Substitutions in a minibinder against a RelE/ParE family toxin

The target is a type II toxin-antitoxin system RelE/ParE family toxin from Gammaproteobacteria.

Target sequence: MPKVIWTRYALRQRDKIDSRYQKAISEKVNELKNWPDVHLDSTKLKGSDSHFRVRVGKYRIIFEVQKGEPVVIEIQEVLRRTDQTYSKH

Starting binder sequence: SEEEEKEEKRKKKIIKKLAKKYGKDVLDGKIKPKEFAKIVAKELNLEIKYVLEMDDPDDDILFIGIKFDDGSVVRLLRNAEDGKFRYSFGASIR

Structure prediction before any mutation:
């Protein structure tokens, strides 16, 4: 069974998010324990055969699948799809 | 440690300069992500471990992540809706 771990950076990004979305993100990440489940909305990233992303509302979670026994799934990025415009004003 | 913090500050200054100089062109496709990664690697005397790109039409986000052999990560991000450019730099130990 895959083990899911978080980088320190990804944890900090998650912790900055409103608690409503933190729960949804944590639930989606927990589903990765079933990797490679065909029911997950995941896409492989360009530039690596081991990096993928899943969607959670406005967020994208980037993870790396590290082969081994057990397989390790490392959560590396928590990205918001629609960032606020901060440089306009 | 003080030595690690001093080196991190040095890297941050260099990354800030390079991201300001090239970052928009990278996100606009005028400079390939791998070419930008080579510029950073040369300036910092590092080796590139990988260059990630997330530019899926369905995602509305353009993300470029560069991992170096010292564990450092450089991130360039543009949200597709507003087109704003962002960058960040940090040591990623895992």
């Amino acid at each position: 069974m895959p083990k899911v771990i978080w980088t320190r950076y990804a944890l900090r990004q998650r912790d900055k998010i409103d608690s409503r979305y933190q729960k949804a993100i944590s639930e989606k990440v927990n589903e990765l324990k079933n990797w490679p489940d065909v029911h997950l909305d995941s896409t492989k990233l360009k530039g690596s055969d081991s990096h993928f992303r899943v969607r959670v509302g406005k967020y994208r979670i980037i993870f790396e699948v590290q082969k081994g026994e057990p397989v390790v799934i490392e959560i590396q990025e928590v990205l918001r799809r629609t960032d606020q415009t901060y440089s306009k004003h | 440690s003080e030595e690690e913090e001093k080196e991190e500050k040095r890297k941050k200054k260099i990354i800030k300069k390079l991201a300001k100089k090239y970052g928009k062109d990278v996100l606009d496709g005028k400079i390939k992500p791998k070419e930008f990664a080579k510029i950073v690697a040369k300036e910092l005397n590092l080796e590139i471990k990988y260059v990630l790109e997330m530019d899926d039409p369905d995602d509305d986000i353009l993300f470029i992540g560069i991992k170096f052999d010292d564990g450092s990560v450089v991130r360039l991000l543009r949200n597709a809706e507003d087109g704003k450019f962002r960058y960040s730099f940090g040591a990623s130990i895992r």

All structures here are models, and the effects on binding are estimates drawn from them, untested by experiment.

1. M54Q replaces a methionine on the binder's first strand that lies against target L45, R53, R60 and I62. Following this substitution, the target is predicted to be bound far more weakly than by the parent, here the starting design. Glutamine keeps only the L45 contact. A polar amide is probably a poor stand-in for a flexible, nonpolar side chain among these aliphatic surfaces, and M54 stays.

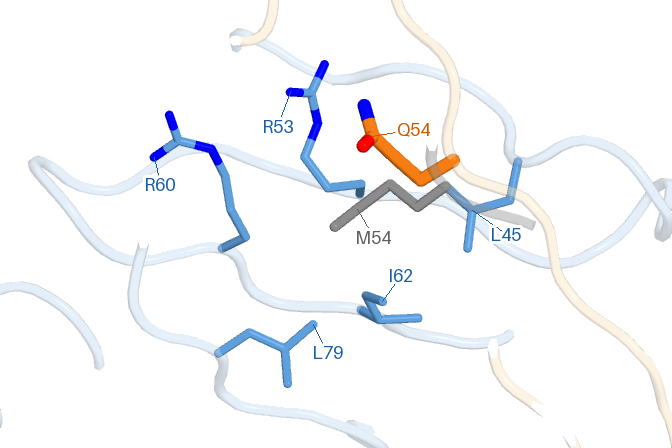
M54Q near target L45, R53, R60, I62 and L79, with the old side chain gray, the new one orange and target residues blue. Dashes in these pictures mark polar contacts in a single prediction; the discussion ignores those that don't recur across predictions.

2. L52A+S88T changes a first-strand leucine resting on target H51 and a fourth-strand serine that grazes target Y9. The binder with both is predicted to underperform the parent by a wide margin, and is dropped. It cannot be placed reliably on the target, so there are no new contacts to read. Losing the leucine's bulk is a plausible cause, but the two effects cannot be separated.

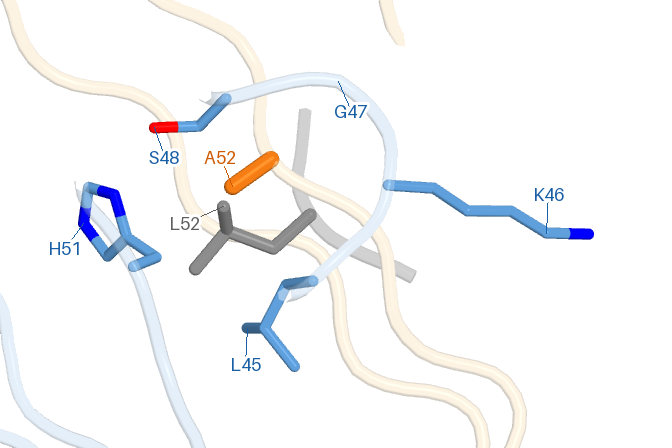
L52A beside target L45, K46, G47, S48 and H51.

3. D82S alters a binder loop residue with no consistent target contact. Binding is expected to stay about level with the parent. Serine makes no lasting contact either, suggesting that the charge here matters little, and the parent is unchanged.

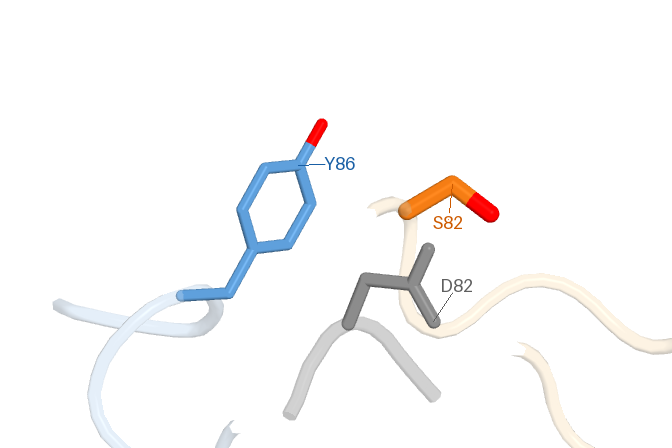
D82S near target Y86, with the old binder superposed on the new pose.

4. G65R puts a long side chain on the binder's second strand, where glycine has no regular contact with the target. The target is now predicted to be bound better than by the parent. The arginine lies along target Q76 and E77, hydrogen bonding to the first and forming a salt bridge with the second. It probably helps by filling unused space and bringing positive charge to an acidic spot. This variant becomes the parent.

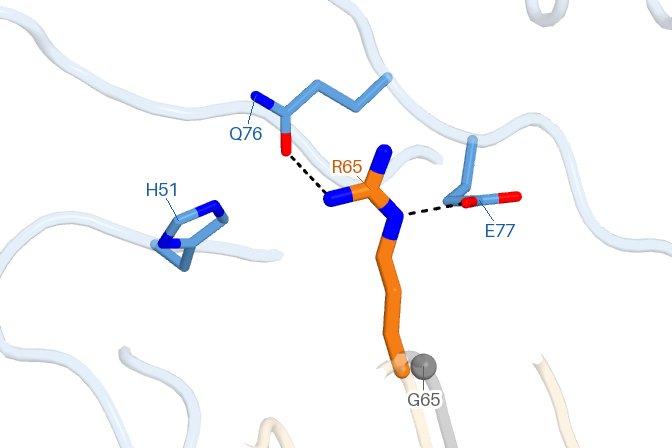
G65R with target H51, Q76 and E77.

5. L52T+N79R replaces the leucine, which in this parent touches target L45, S48 and H51, and a third-strand asparagine that brushes target R81. The variant is predicted to fall far short of the parent and is set aside. Its position on the target is too uncertain to interpret. Threonine offers less nonpolar surface, and the new arginine might be repelled by target R81; either or both could be responsible.

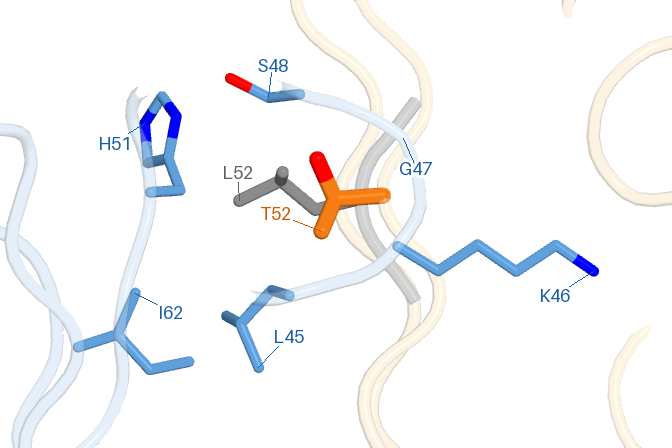
L52T near target L45, S48 and H51, with the variant superposed on the earlier design's pose.

6. L52I swaps the same leucine, against target L45, S48 and H51, for its isomer. Binding is expected to remain much as in the parent. Isoleucine keeps S48 and H51 and trades L45 for G47, so this patch seems to accept either aliphatic shape. The parent keeps its leucine.

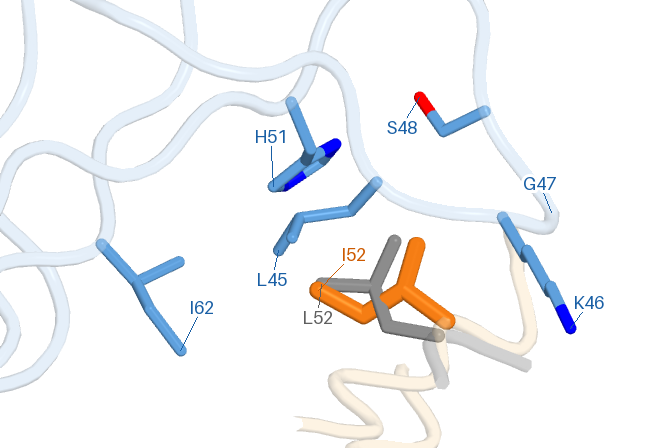
L52I among target L45, G47, S48 and H51.

7. F63W+D82L enlarges a second-strand phenylalanine seated on target I62, E77 and L79, and replaces the loop aspartate, now just within reach of target Y86. Following these substitutions, modeled binding is much weaker than the parent's, and neither is kept. Tryptophan touches the same three residues and the new leucine meets Y86, but binder L52 loses target L45 and binder M54 loses target I62. The larger ring may crowd its neighbors, although D82L could share the blame.

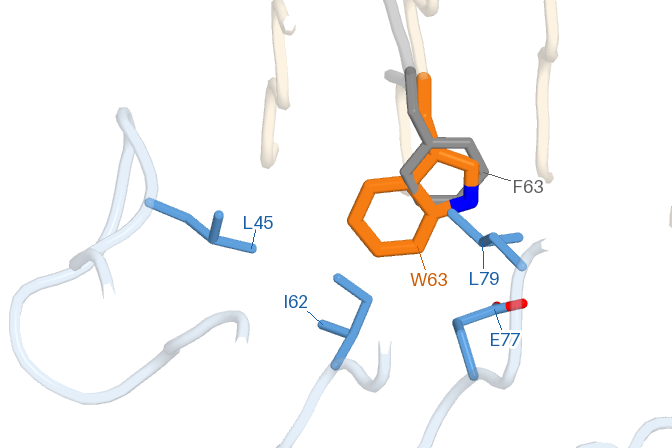
F63W with target L45, I62, E77 and L79.

8. F63Y adds a hydroxyl to that ring over target I62, E77 and L79. The binder with tyrosine is predicted to underperform the parent. It keeps all three contacts and gains a hydrogen bond to E77, but binder R65 and R75 no longer fit closely against that glutamate. The new bond probably comes at the expense of better interactions, so F63 stays.

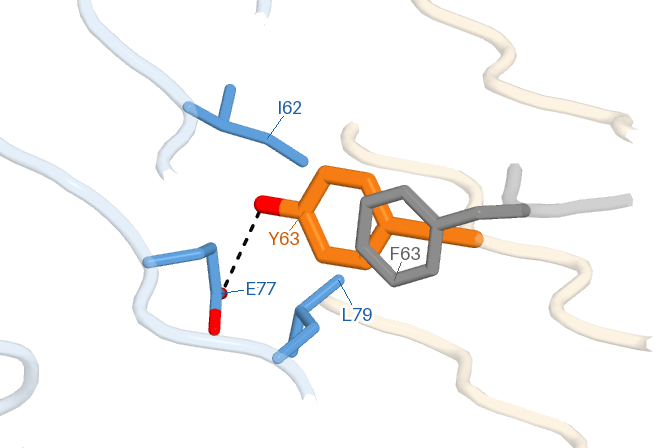
F63Y with target I62, E77 and L79.

9. L52V+R94P shortens the leucine touching target L45, S48 and H51 and replaces the binder's last residue, which has no stable contact. Binding is expected to hold roughly level, and the parent stands. Valine retains S48 and H51, while proline finds no partner. Together with round 6, this suggests that a branched nonpolar side chain suffices at 52 even without reaching L45.

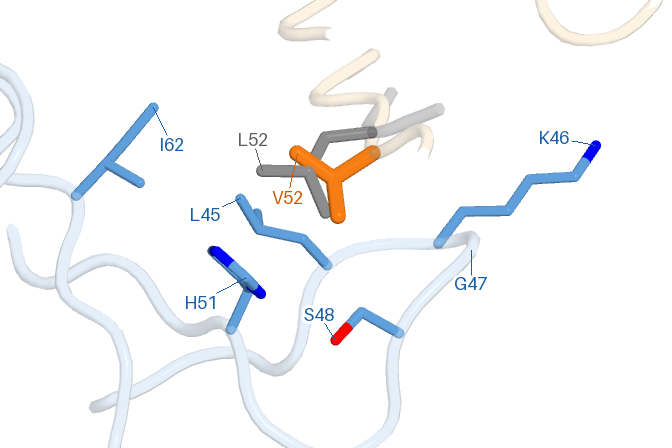
L52V beside target L45, G47, S48 and H51.

10. I61F replaces a second-strand isoleucine whose only partner is target R81. With this substitution, the target is predicted to be held more tightly than by the parent. The ring keeps R81 and also reaches target R60, L79 and R80. A broad aromatic face probably suits this surface, since leucine and the long stems of arginines offer plenty of nonpolar area. I61F joins G65R in the new parent.

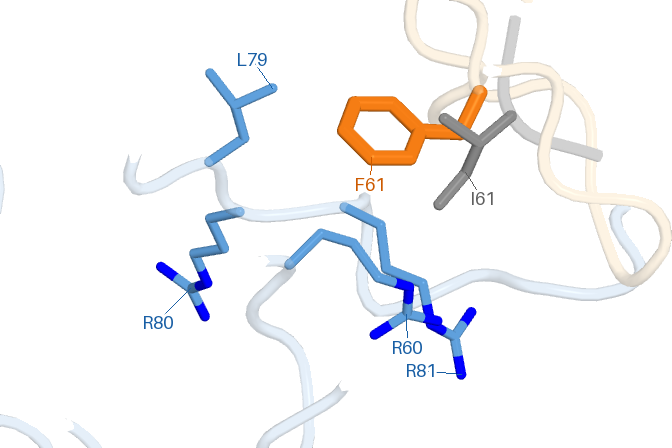
I61F among target R60, L79, R80 and R81.

11. R75K+E81Y changes two third-strand residues: an arginine that rests on target Y9 and forms a salt bridge with target E77, and a glutamate that skims target T82. The variant is predicted to bind far less well than the parent and is discarded. Lysine preserves the salt bridge but loses Y9, tyrosine still only skims T82, and the binder shifts on the target. Arginine's flat guanidinium group may supply more than charge, though the tyrosine's part is not isolated.

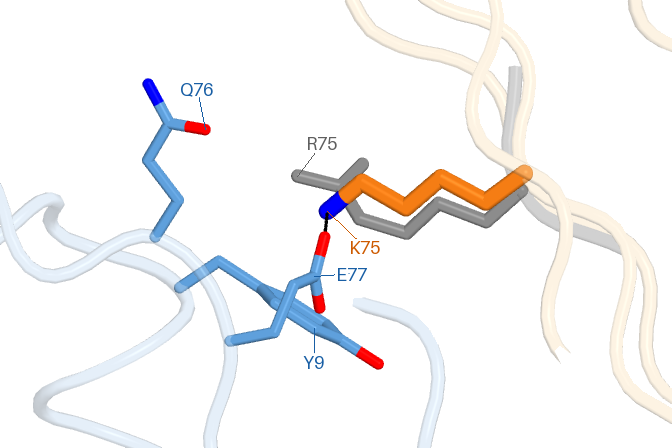
R75K with target Y9, Q76 and E77.

12. L52I+D56E alters the leucine, here against target L45 and H51, and a first-strand aspartate that forms salt bridges with target R55 and R60. Binding is expected to increase relative to the parent. Isoleucine contacts target G47, S48 and H51, while the longer glutamate pairs with all three of R53, R55 and R60 and lies along R60. Binder Y50 also gains a hydrogen bond to target Q76. Since L52I alone made little difference in round 6, the glutamate's reach is the likelier cause, although that comparison used an earlier parent. Both substitutions are carried forward.

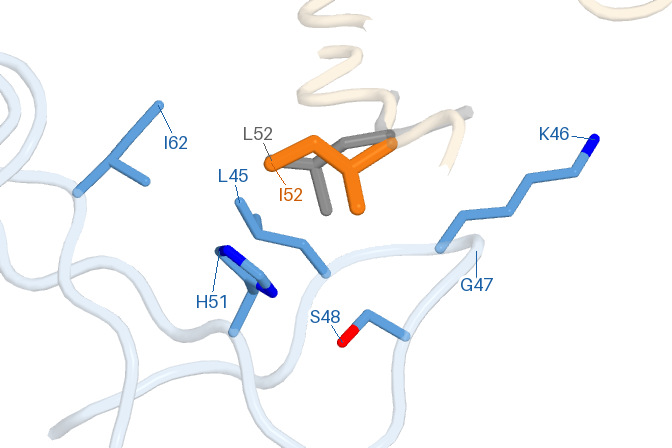
L52I with target L45, G47, S48 and H51.

13. F63I removes the aromatic ring that covers target I62, E77 and L79. Following this change, the target is predicted to be bound less well than by the parent. Isoleucine misses I62, the binder moves, and its N79 loses a hydrogen bond to the backbone of target R80. With rounds 7 and 8, this suggests a site closely matched to phenylalanine in size and polarity, and F63 is retained.

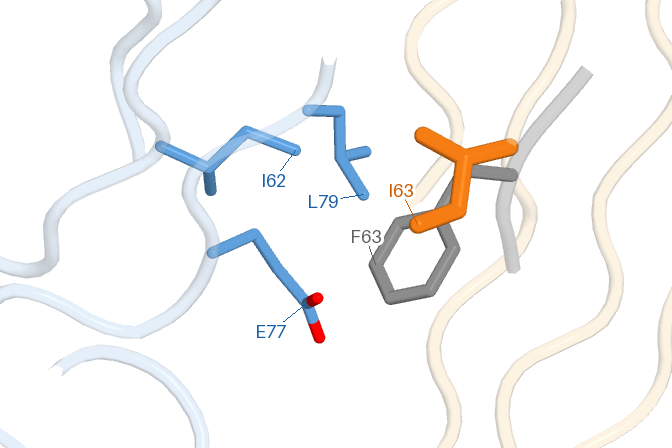
F63I with target I62, E77 and L79.

14. E81L replaces the binder glutamate that has only glancing contact with target T82. The binder with leucine is predicted to match the parent, which stays in place. Leucine merely brushes target T82 and D83, and a new contact between binder F85 and target Y86 brings no evident benefit. Position 81 appears to be peripheral.

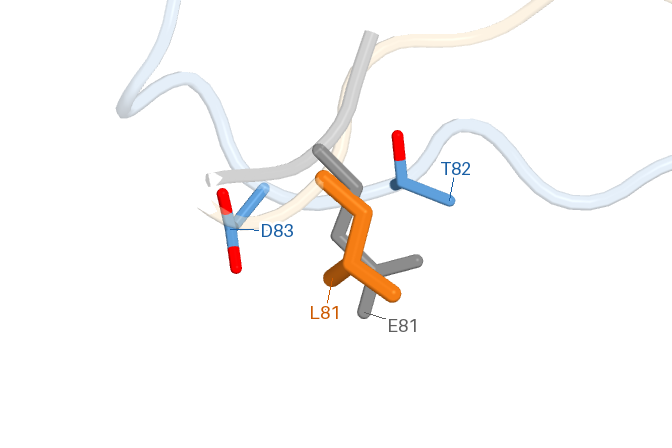
E81L near target T82 and D83.

15. E56L puts a nonpolar side chain in place of the glutamate paired with target R53, R55 and R60. Binding is expected to decrease relative to the parent. Leucine touches R53 and R60 but can form no salt bridges. Binder F61 also loses target R60 and R80, and binder N79 loses its hydrogen bond to R80. The arginine cluster seems to need a negative charge here, so E56 stays.

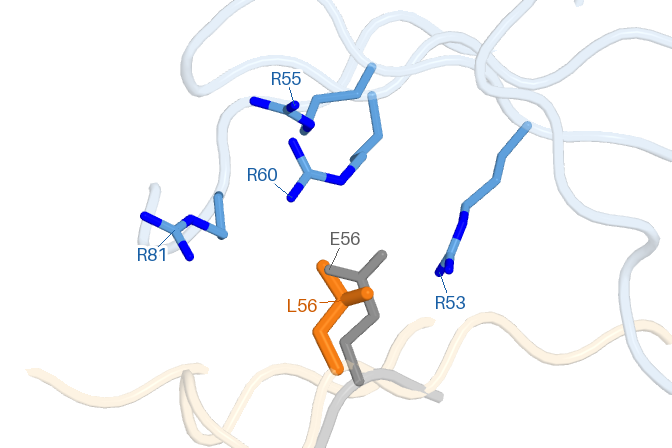
E56L among target R53, R55, R60 and R81.

16. D59E lengthens a binder loop aspartate that forms a salt bridge with target R60 and leans on target R81. The target is predicted to be bound about as well as by the parent. Glutamate moves the salt bridge from R60 to R81, apparently an even exchange, and is not adopted.

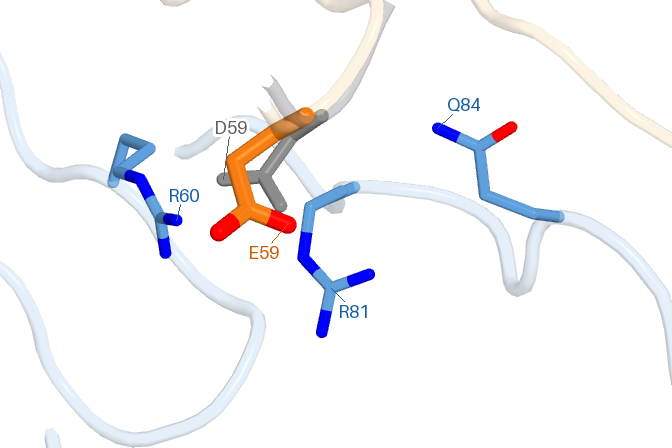
D59E with target R60, R81 and Q84.

17. V51E introduces a charge on the first strand, where valine makes only slight contact with target K46 and G47. The variant is predicted to perform much like the parent and is not kept. Glutamate stays just as marginal, forming no salt bridge with K46. Binder Y50 loses its bond to target Q76, and binder N79 loses target R80 and T82, so the contacts do not fully explain the level result.

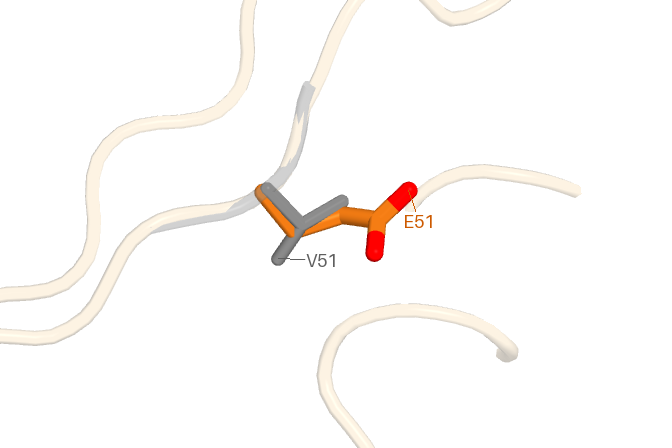
V51E, with no target residue close enough to be drawn.

The best design is the parent from round 12, carrying L52I+D56E+I61F+G65R. It is predicted to bind far better than the starting design, and its interface is modeled with confidence.

Final binder sequence: SEEEEKEEKRKKKIIKKLAKKYGKDVLDGKIKPKEFAKIVAKELNLEIKYVIEMDEPDDDFLFIRIKFDDGSVVRLLRNAEDGKFRYSFGASIR

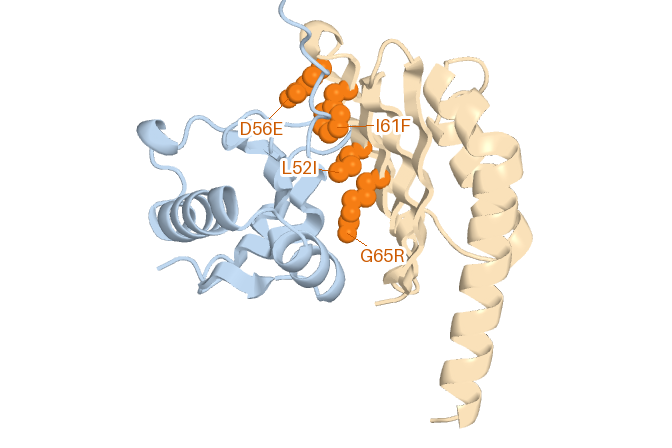
The final complex, with the target pale blue, the binder pale orange and side chains that differ from the start as orange spheres.

The predictions favor a binder whose strands present a nonpolar center flanked by complementary charges. At the center, binder M54 covers target L45, R53, R60 and I62, F63 covers I62, E77 and L79, and F61 spreads across R60 and L79 to R81. Beside them, binder E53 hydrogen bonds backbone to backbone with target K46, and a branched aliphatic residue at binder position 52 meets target S48 and H51.

The target's R53, R55 and R60 call for acidic partners, with glutamate apparently best at binder position 56 and either acid acceptable at 59. Target E77 is best served by arginines at binder positions 65 and 75, which also reach Q76 and Y9 respectively. Binder positions 51, 81, 82 and 94 tolerate some change but show no predicted gain.

The models argue against a polar amide at binder position 54, a nonpolar residue at 56, and tyrosine or isoleucine at 63. Tryptophan at 63, alanine or threonine at 52, arginine at 79 and lysine at 75 also warrant caution, though each appears only alongside a second substitution.